The binder covers a surface formed by two distant parts of the target chain: a lysine-rich stretch near the N terminus, and a loop near the C terminus in which proline and aromatic residues give way to acidic ones. The target is a SecB family protein export chaperone from Enterobacterales, and the binder is a nanobody of 118 residues, numbered sequentially rather than by an antibody convention. All structures and binding outcomes described here are computed predictions, not measurements.

The target sequence is: MNIKLFNKKVQGMSLKRHEAKDKKKPKIKIKITNEIFNNIKDETIFRARFNVTVLAENTAEVEVIYDFDFKSDCKVDDEFTKSLSVRSDAPHLAFPYIKTYIESVLQLSGYGNVNLPYFDFVEEPADID

The starting design is: EVQLQESGGGLVQAGGSLRLSCAASGSIVSLNTVGWYRQAPGKQREVVAVIYRSGSTSYVDSVKGRFTISRDNAKNTVYLQMNSLKPEDTAVYYCNVQRWGPVIEDEWGKGTLVTVSS

The two are predicted to dock like this:
């Protein structure tokens, strides 16, 4: 099964400053959730909605809700949402945009160069909420 | 809090071998993704070898057949056996542990230098 990314849009984001209690390099904690939405008019189109929260301890917290629209070569049904197309391929294609967005927001907002962790969604597929 | 300590680096002749160790404080190894990364002078940090939560492993192409990653859960330690070393393997080697729970946490060691002389 193959998917093609054809659209993306940030639906919302928040940034909160956290009080710096010391000058240690911040530890990074990240939460990733992924919801799948079917297209009513085209059964081969789905939206993957990623809700990503990055906590840079003693620095800042960023939450982004980032939508990615995909065209599939087959029908998007309940079995499809359990497939590797959704759990591996979609996050593999989407996460570079999410990573760049969050890291850029932090840098442009004056919080410095914060690097998100490395992920391999092929070897460690995402769970679907 | 998890702390990571690498050891086993040093100077070695091309064709030689080294074994890197990464000892972890806390209970980290059996539920986590663990790996070795390296950074040569003037270059970006790159993956060398990873053991995933499933137990599967992956290696960068340039080290396949020469390096072996392993772990000892009883000792809470990750190893990198490096054989047939080449000058291009010269780098600072970092241990990484990634804890996968509701929140994903990422921990790095301080690094150990490996120098391979020609």
């Amino acid at each position: 099964m193959n998917i093609k990314l054809f659209n993306k849009k940030v639906q919302g984001m928040s940034l909160k400053r956290h009080e710096a209690k010391d000058k240690k390099k911040p530890k990074i904690k990240i939460k990733i959730t992924n919801e799948i939405f079917n297209n009513i008019k085209d059964e081969t189109i789905f939206r993957a909605r990623f809700n990503v929260t990055v906590l840079a301890e003693n620095t800042a917290e960023v939450e982004v809700i980032y939508d990615f629209d995909f065209k599939s070569d087959c029908k998007v049904d309940d079995e499809f949402t359990k497939s590797l197309s959704v759990r591996s391929d979609a996050p593999h294609l989407a996460f570079p945009y999410i990573k760049t967005y969050i890291e850029s927001v932090l840098q442009l907002s004056g919080y410095g160069n914060v690097n998100l962790p490395y992920f391999d969604f092929v070897e460690e597929p995402a769970d679907i909420d | 809090e998890v702390q990571l300590q690498e050891s086993g680096g040093g100077l070695v002749q091309a064709g030689g071998s080294l074994r890197l160790s990464c000892a972890a404080s806390g209970s980290i190894v059996s539920l986590n993704t663990v790996g070795w990364y390296r950074q040569a002078p003037g270059k970006q940090r790159e993956v060398v070898a990873v053991i995933y939560r499933s137990g599967s492993t992956s290696y960068v192409d340039s080290v396949k057949g020469r390096f072996t990653i392993s772990r000892d859960n009883a000792k809470n330690t990750v190893y990198l056996q490096m054989n047939s070393l080449k000058p291009e393997d010269t780098a600072v080697y970092y241990c990484n542990v990634q804890r996968w729970g509701p929140v994903i946490e990422d921990e790095w060691g301080k690094g150990t230098l490996v120098t391979v002389s020609s």

In the starting model, the binder's T33 in CDR1 and Y52, R53 and S56 in CDR2 gather around the target's acidic D120, E123 and E124. Framework residue Y37 and the CDR3 residues Q98, W100, I104 and D106 cover the target's P117, Y118 and F119, while the binder's E107 forms a salt bridge with the target's K27. Each mutant is made from the best design so far and compared with it.

Owing to the first change, I104A in CDR3, the complex is predicted to weaken. The original isoleucine rests against the target's F119, whereas the alanine mutant cannot be placed on the target with confidence. A single methyl group probably covers too little of the aromatic ring, and the isoleucine is retained.

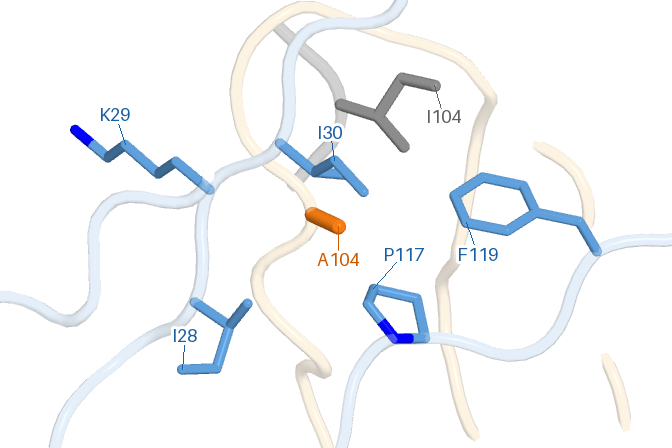
The I104A change is shown near the target's I28, I30, P117 and F119, with the old side chain in gray, the new one in orange and target residues in blue. The close-ups each come from a single predicted structure, whose polar contacts are dashed; only those that persist from model to model count as bonds in the text.

For I104R, at the same position, predicted binding to the target is lower. No reliable arrangement of the complex emerges. Arginine has the length that alanine lacks, but it would bring a charge to the nonpolar contact with the target's F119, which suggests that size alone is insufficient. The starting design remains the best so far.

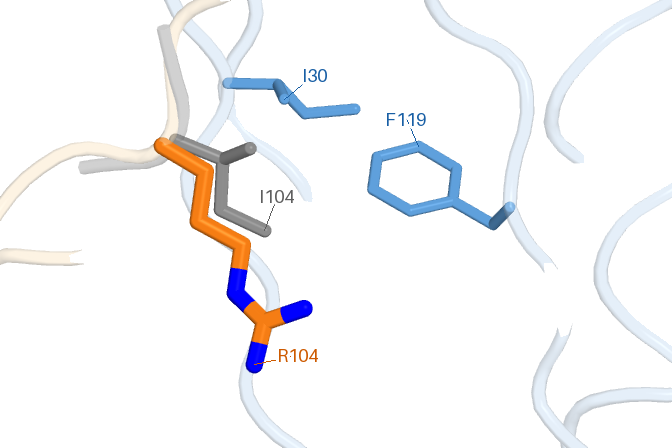
The I104R change is shown beside the target's I30 and F119.

The next mutant, P102D in CDR3, is probably a looser binder than the best design so far, according to the prediction. The proline makes no consistent contact with the target, and the mutant's position is uncertain, so contacts do not explain the result. Proline restricts the backbone and may help to shape CDR3; it stays in place.

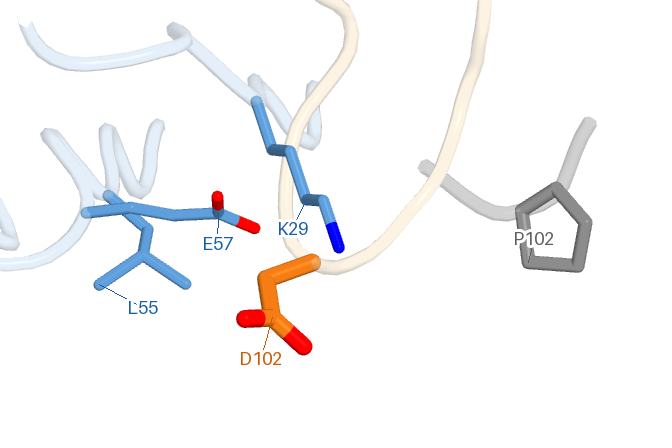
The P102D change is shown with the target's K29, L55 and E57.

With V103L, one residue further along CDR3, the modelled association with the target seems to improve. Valine only grazes the target's I30, whereas the longer leucine lies against the target's K31 and T33, plausibly using their nonpolar portions. The binder's I104 also gains contact with the target's I32, and its Y37 trades packing against the target's Y118 for a hydrogen bond to that residue's backbone and contact with P117. At the acidic end, the binder's T33 no longer packs against the target's E124, and its Y52 loses a hydrogen bond to D120. The added reach appears to outweigh these losses, and V103L is carried forward.

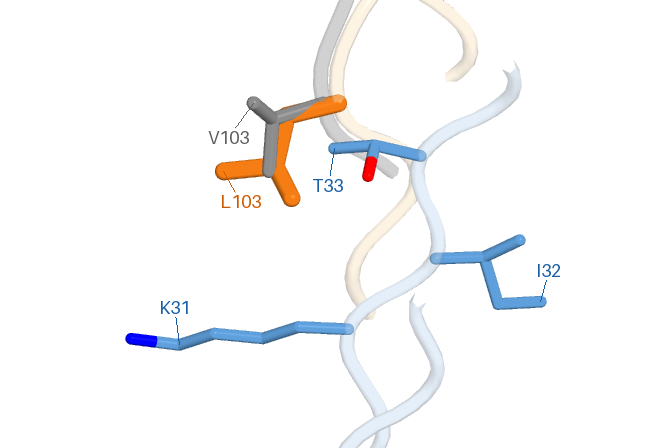
The V103L change is shown against the target's K31, I32 and T33.

After Y52F in CDR2, predicted binding to the target is greatly reduced. The tyrosine lies across the target's D120, E123 and E124, and the mutant has no dependable placement. Phenylalanine lacks only the hydroxyl group, but the tyrosine makes no hydrogen bond to the target in this design, so the contacts leave the size of the loss unexplained. The change is set aside.

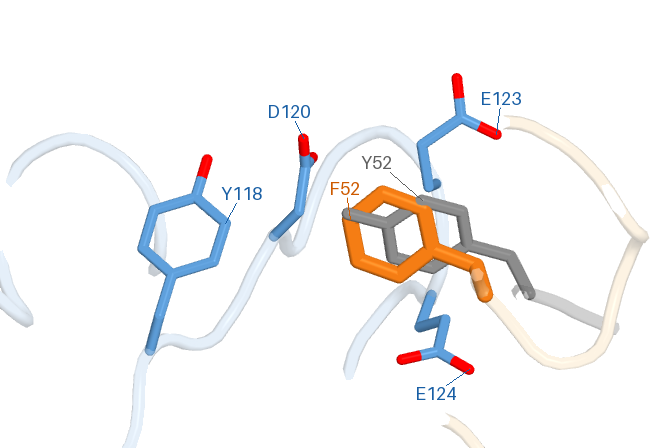
The Y52F change is shown among the target's Y118, D120, E123 and E124.

Relative to the best design so far, Y52W makes the computed interaction much weaker. Here too, the packing against the target's three acidic residues gives way to an uncertain complex. The larger indole ring may fit this space poorly, although bulk cannot account for the similar result with phenylalanine. Tyrosine is again retained.

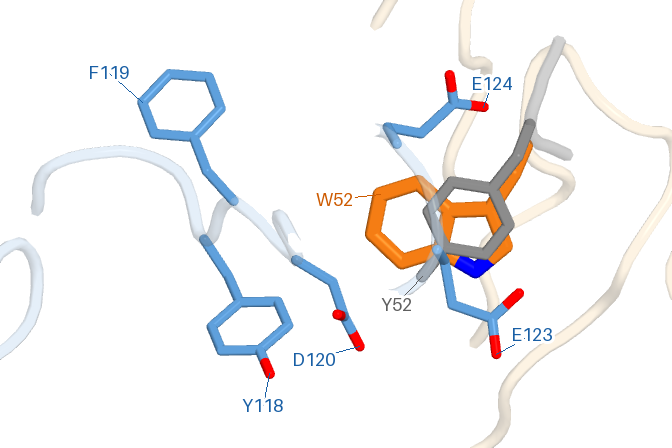
The Y52W change is shown with the target's loop residues Y118, F119, D120, E123 and E124.

Owing to G101Y and D106E, made together in CDR3, the complex is expected to weaken sharply. The glycine only brushes the target's D127, while the aspartate now touches the target's I30 and forms a hydrogen bond to its backbone. The double mutant cannot be positioned reliably. Replacing glycine may restrict the loop, and lengthening the acid may disturb its hydrogen bond, but the two effects cannot be separated. Neither change is kept.

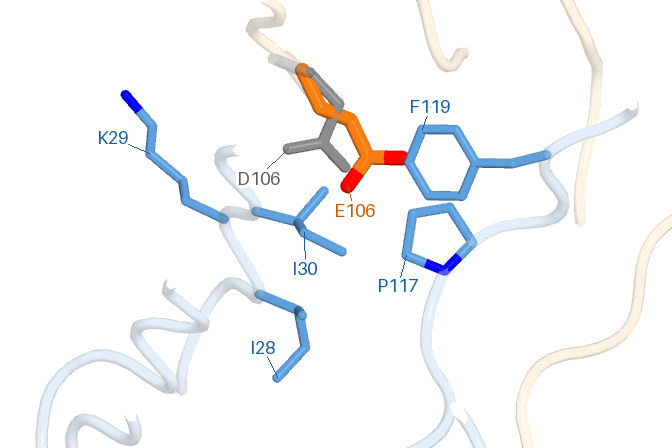
The D106E change, one of this pair, is shown near the target's I28, I30, P117 and F119.

For S56R in CDR2, predicted binding holds about steady. Serine has only a marginal contact with the target's E123 in this design, whereas arginine lies along that glutamate and forms a salt bridge with it. The binder's Y52 also recovers its hydrogen bond to the target's D120, and its N96 meets the target's P117. These additions bring no clear benefit, perhaps because an exposed ion pair barely repays the cost of displacing water and ordering a long side chain. The serine stays.

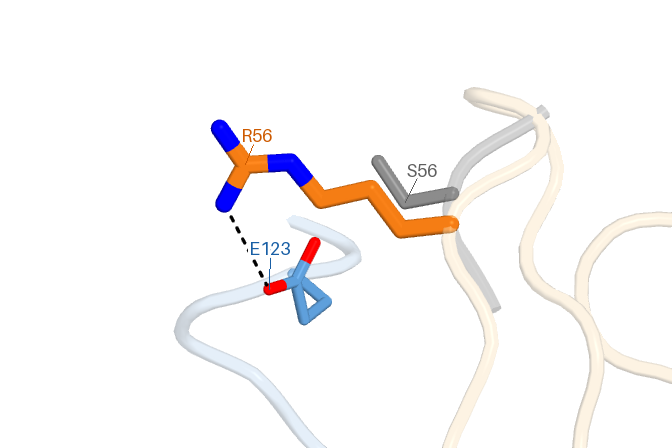
The S56R change is shown next to the target's E123.

The S56Y mutant is probably a far looser binder than the best design so far, judging by the model. The light contact between serine and the target's E123 is replaced by no well-defined complex at all. Since the long, flexible arginine is tolerated, the difficulty may lie in accommodating a rigid ring. This change is also dropped.

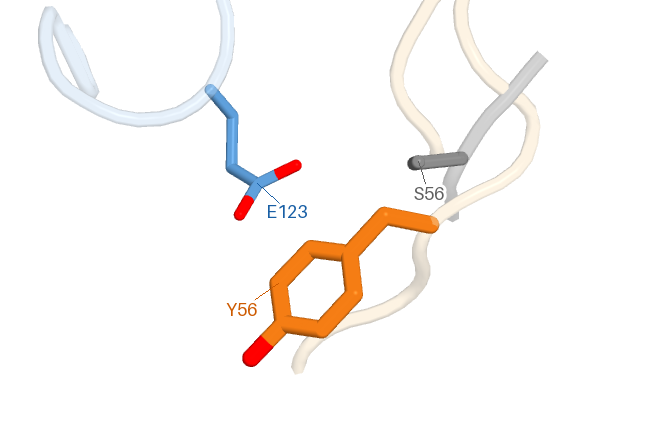
The S56Y change is shown beside the target's E123.

With D106V in CDR3, the predicted association seems to improve. The aspartate touches the target's I30 and bonds to its backbone; with valine, the binder shifts, and residue 106 packs against the target's I28 and P117 while forming a main-chain hydrogen bond with I28. Valine favors extended backbones and suits these nonpolar neighbors, which may explain the gain.

In the new position, the binder's T33, R45 and V47 pack against the target's E124, N115 and Y118, respectively. The binder's Q44 loses a hydrogen bond to N115, L103 leaves the target's T33, and the backbone of I104 pairs with the target's I30 instead of I32. D106V joins V103L in the best design so far.

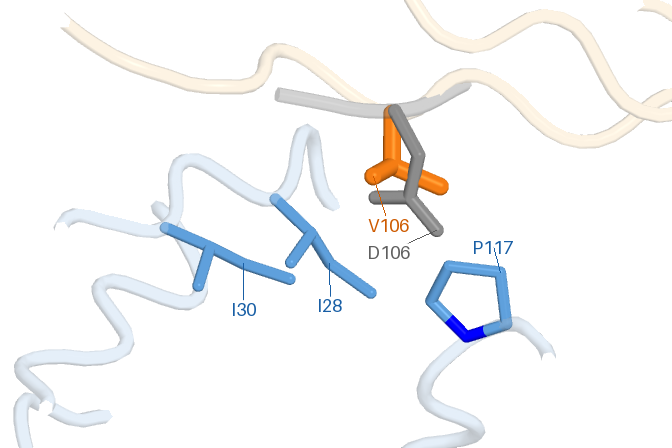
The D106V change is shown against the target's I28, I30 and P117.

After Y52F in CDR2 and W100Y in CDR3 together, predicted binding is essentially unchanged. Phenylalanine keeps the packing against the target's D120, E123 and E124 but lacks the hydrogen bond that Y52 makes to D120 in this design. At position 100, tryptophan's packing against the target's F119, F121 and E124 is exchanged for a tyrosine hydrogen bond to E124. The binder's T33 and Q98 also lose packing against the target's E124 and F119, respectively. The pair is not adopted, but it shows that the earlier penalty for Y52F depends on the surrounding sequence.

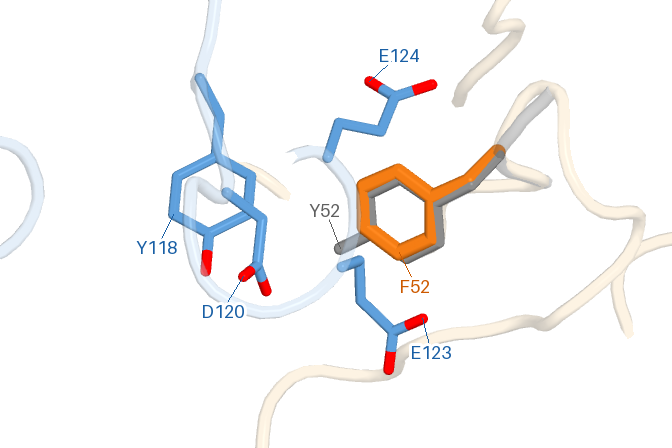
The Y52F change, made here with W100Y, is shown near the target's Y118, D120, E123 and E124.

Relative to the best design so far, I104L in CDR3 makes the modelled interaction much weaker. Isoleucine packs against the target's F119 while its backbone pairs with the target's I30, and the leucine mutant has no trustworthy placement. The two side chains are equal in size and similarly hydrophobic, so shape is the likely cause. Isoleucine branches closer to the backbone, which may suit both the strand pairing and the fit against the ring, and it is kept.

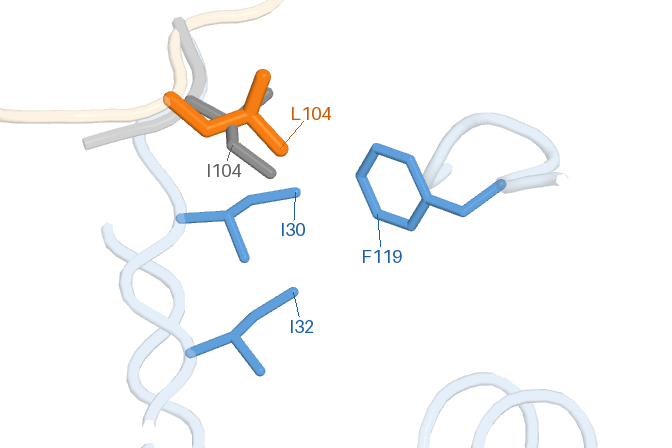
The I104L change is shown with the target's I30, I32 and F119.

Owing to Y52R and W100R in combination, the complex is predicted to weaken. R52 forms a salt bridge with the target's D120 and still touches E123, but loses the tyrosine's packing against D120 and E124. R100 forms a salt bridge with the target's E124 in place of the tryptophan's packing against F119, F121 and E124. The binder's T33 and Q98 lose packing too, and the backbone of its R53 no longer bonds to E124. Charge pairing apparently fails to make up for the two lost rings, though neither change can be blamed individually. Both are discarded.

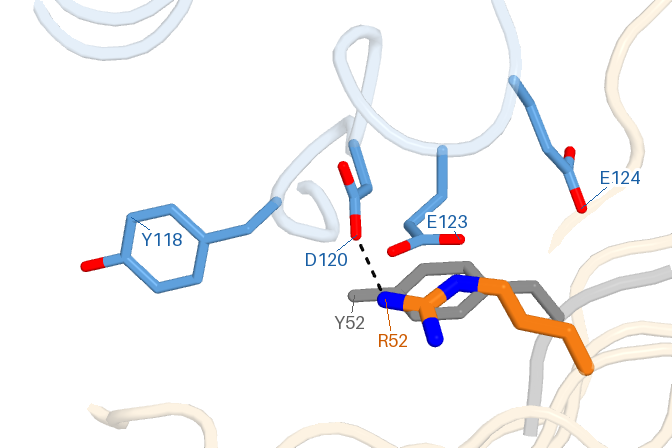
The Y52R change, made here with W100R, is shown among the target's Y118, D120, E123 and E124.

For Y52F combined with Q98I in CDR3, predicted binding is much higher. F52 again preserves the packing on the target's three acidic residues without the hydrogen bond to D120. I98 gives up glutamine's hydrogen bond to the backbone of the target's Y118, but keeps its contacts with P117 and F119 and makes them wholly nonpolar. The binder's S54 gains a hydrogen bond to the target's E123 and its I104 packs against I30, while its L103 leaves K31. A better hydrophobic match at position 98 is a plausible explanation, but Q98I is not tested alone and the gain belongs to the pair. Both changes are carried forward.

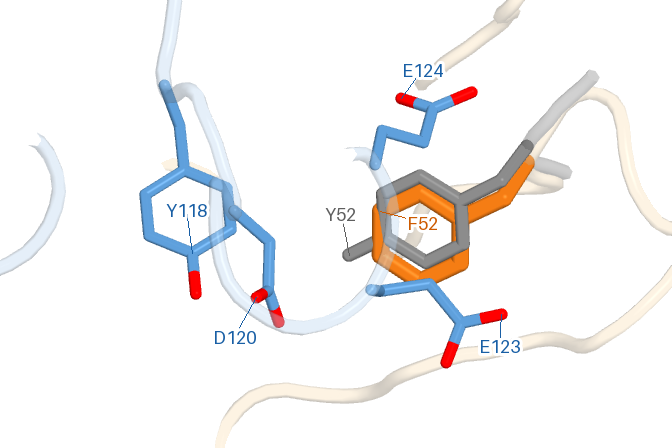
The Y52F change, made here with Q98I, is shown with the target's Y118, D120, E123 and E124.

The I98D mutant is predicted to be far looser than this new best design. Isoleucine sits against the target's P117 and F119, and with aspartate the binder cannot be located confidently. Burying a carboxylate against two nonpolar rings is probably costly, even at a position that accepts neutral glutamine. I98 is retained.

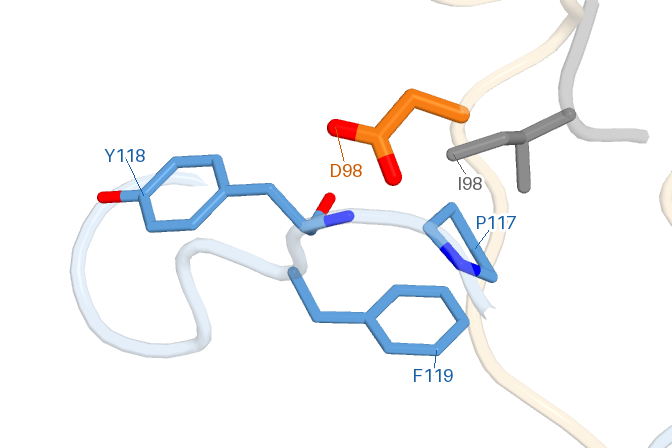
The I98D change is shown near the target's P117, Y118 and F119.

With E107M in CDR3, the computed association seems to hold. Glutamate lies against the target's K27 and forms a salt bridge with it, whereas methionine scarcely reaches the lysine. The hydrogen bond from the binder's S54 to the target's E123 also disappears. The salt bridge therefore appears to contribute little, but the change offers no advantage and is not taken up.

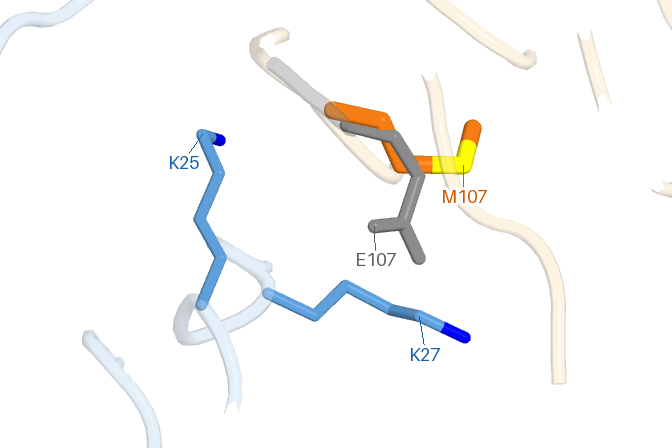
The E107M change is shown with the target's K25 and K27.

After I104Y in CDR3, predicted binding is reduced. Tyrosine preserves the backbone pairing with the target's I30 and the packing against I30 and F119, and it reaches I32 as well. The binder's L103 regains the target's K31, but its W100 loses contact with the target's F119 and F121. The larger ring may thus gain its own contacts at the expense of the tryptophan's, and isoleucine remains.

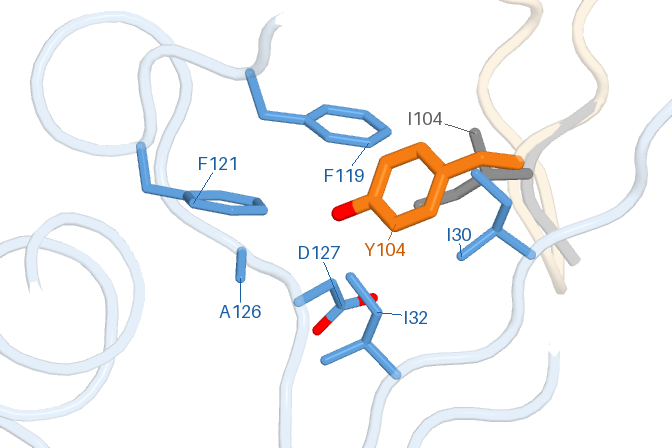
The I104Y change is shown among the target's I30, I32, F119 and F121.

The best design overall carries Y52F, Q98I, V103L and D106V. It is predicted to bind far better than the starting design, and its interface is modelled with confidence.

Its sequence is: EVQLQESGGGLVQAGGSLRLSCAASGSIVSLNTVGWYRQAPGKQREVVAVIFRSGSTSYVDSVKGRFTISRDNAKNTVYLQMNSLKPEDTAVYYCNVIRWGPLIEVEWGKGTLVTVSS

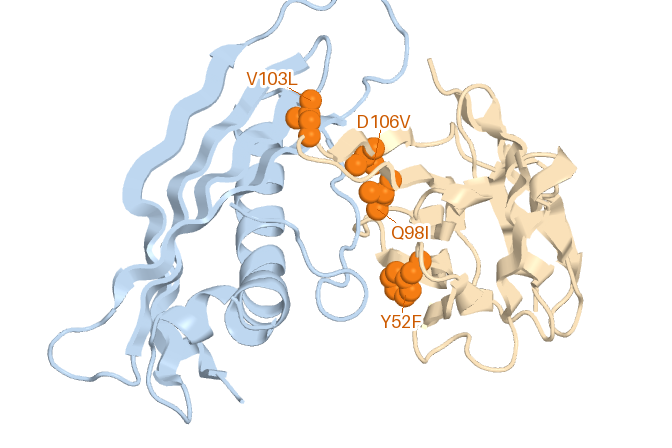
The whole final complex is shown with the target in pale blue, the binder in pale orange and the side chains that differ from the start as orange spheres.

The predictions favor a binder whose CDR3 pairs with the target's strand at I28 and I30 while covering the neighboring P117, F119 and F121 with nonpolar side chains. On the binder, this means isoleucine at 104, where smaller, larger, charged and differently branched replacements all fare worse, together with valine at 106 and isoleucine at 98. Leucine is preferred to valine at 103, where it finally rests against the target's K29. Tryptophan at 100 spans the target's F119, F121 and E124, and proline at 102 is worth preserving despite its lack of steady contact. The binder's framework residues Y37, R45, V47 and W108 complete the cover over the target's N115, P117 and Y118.

At the target's D120, E123 and E124, the predictions favor a six-membered aromatic ring at binder position 52, with phenylalanine advantageous only in the company of I98, supported by polar contacts from the binder's T33, R53, S54 and S56. Added salt bridges bring no predicted gain there, and the one from the binder's E107 appears dispensable. The models argue against charge at binder positions 98 and 104, tryptophan at 52, tyrosine at 56, the G101Y and D106E pair, and exchanging the rings at 52 and 100 together for arginines.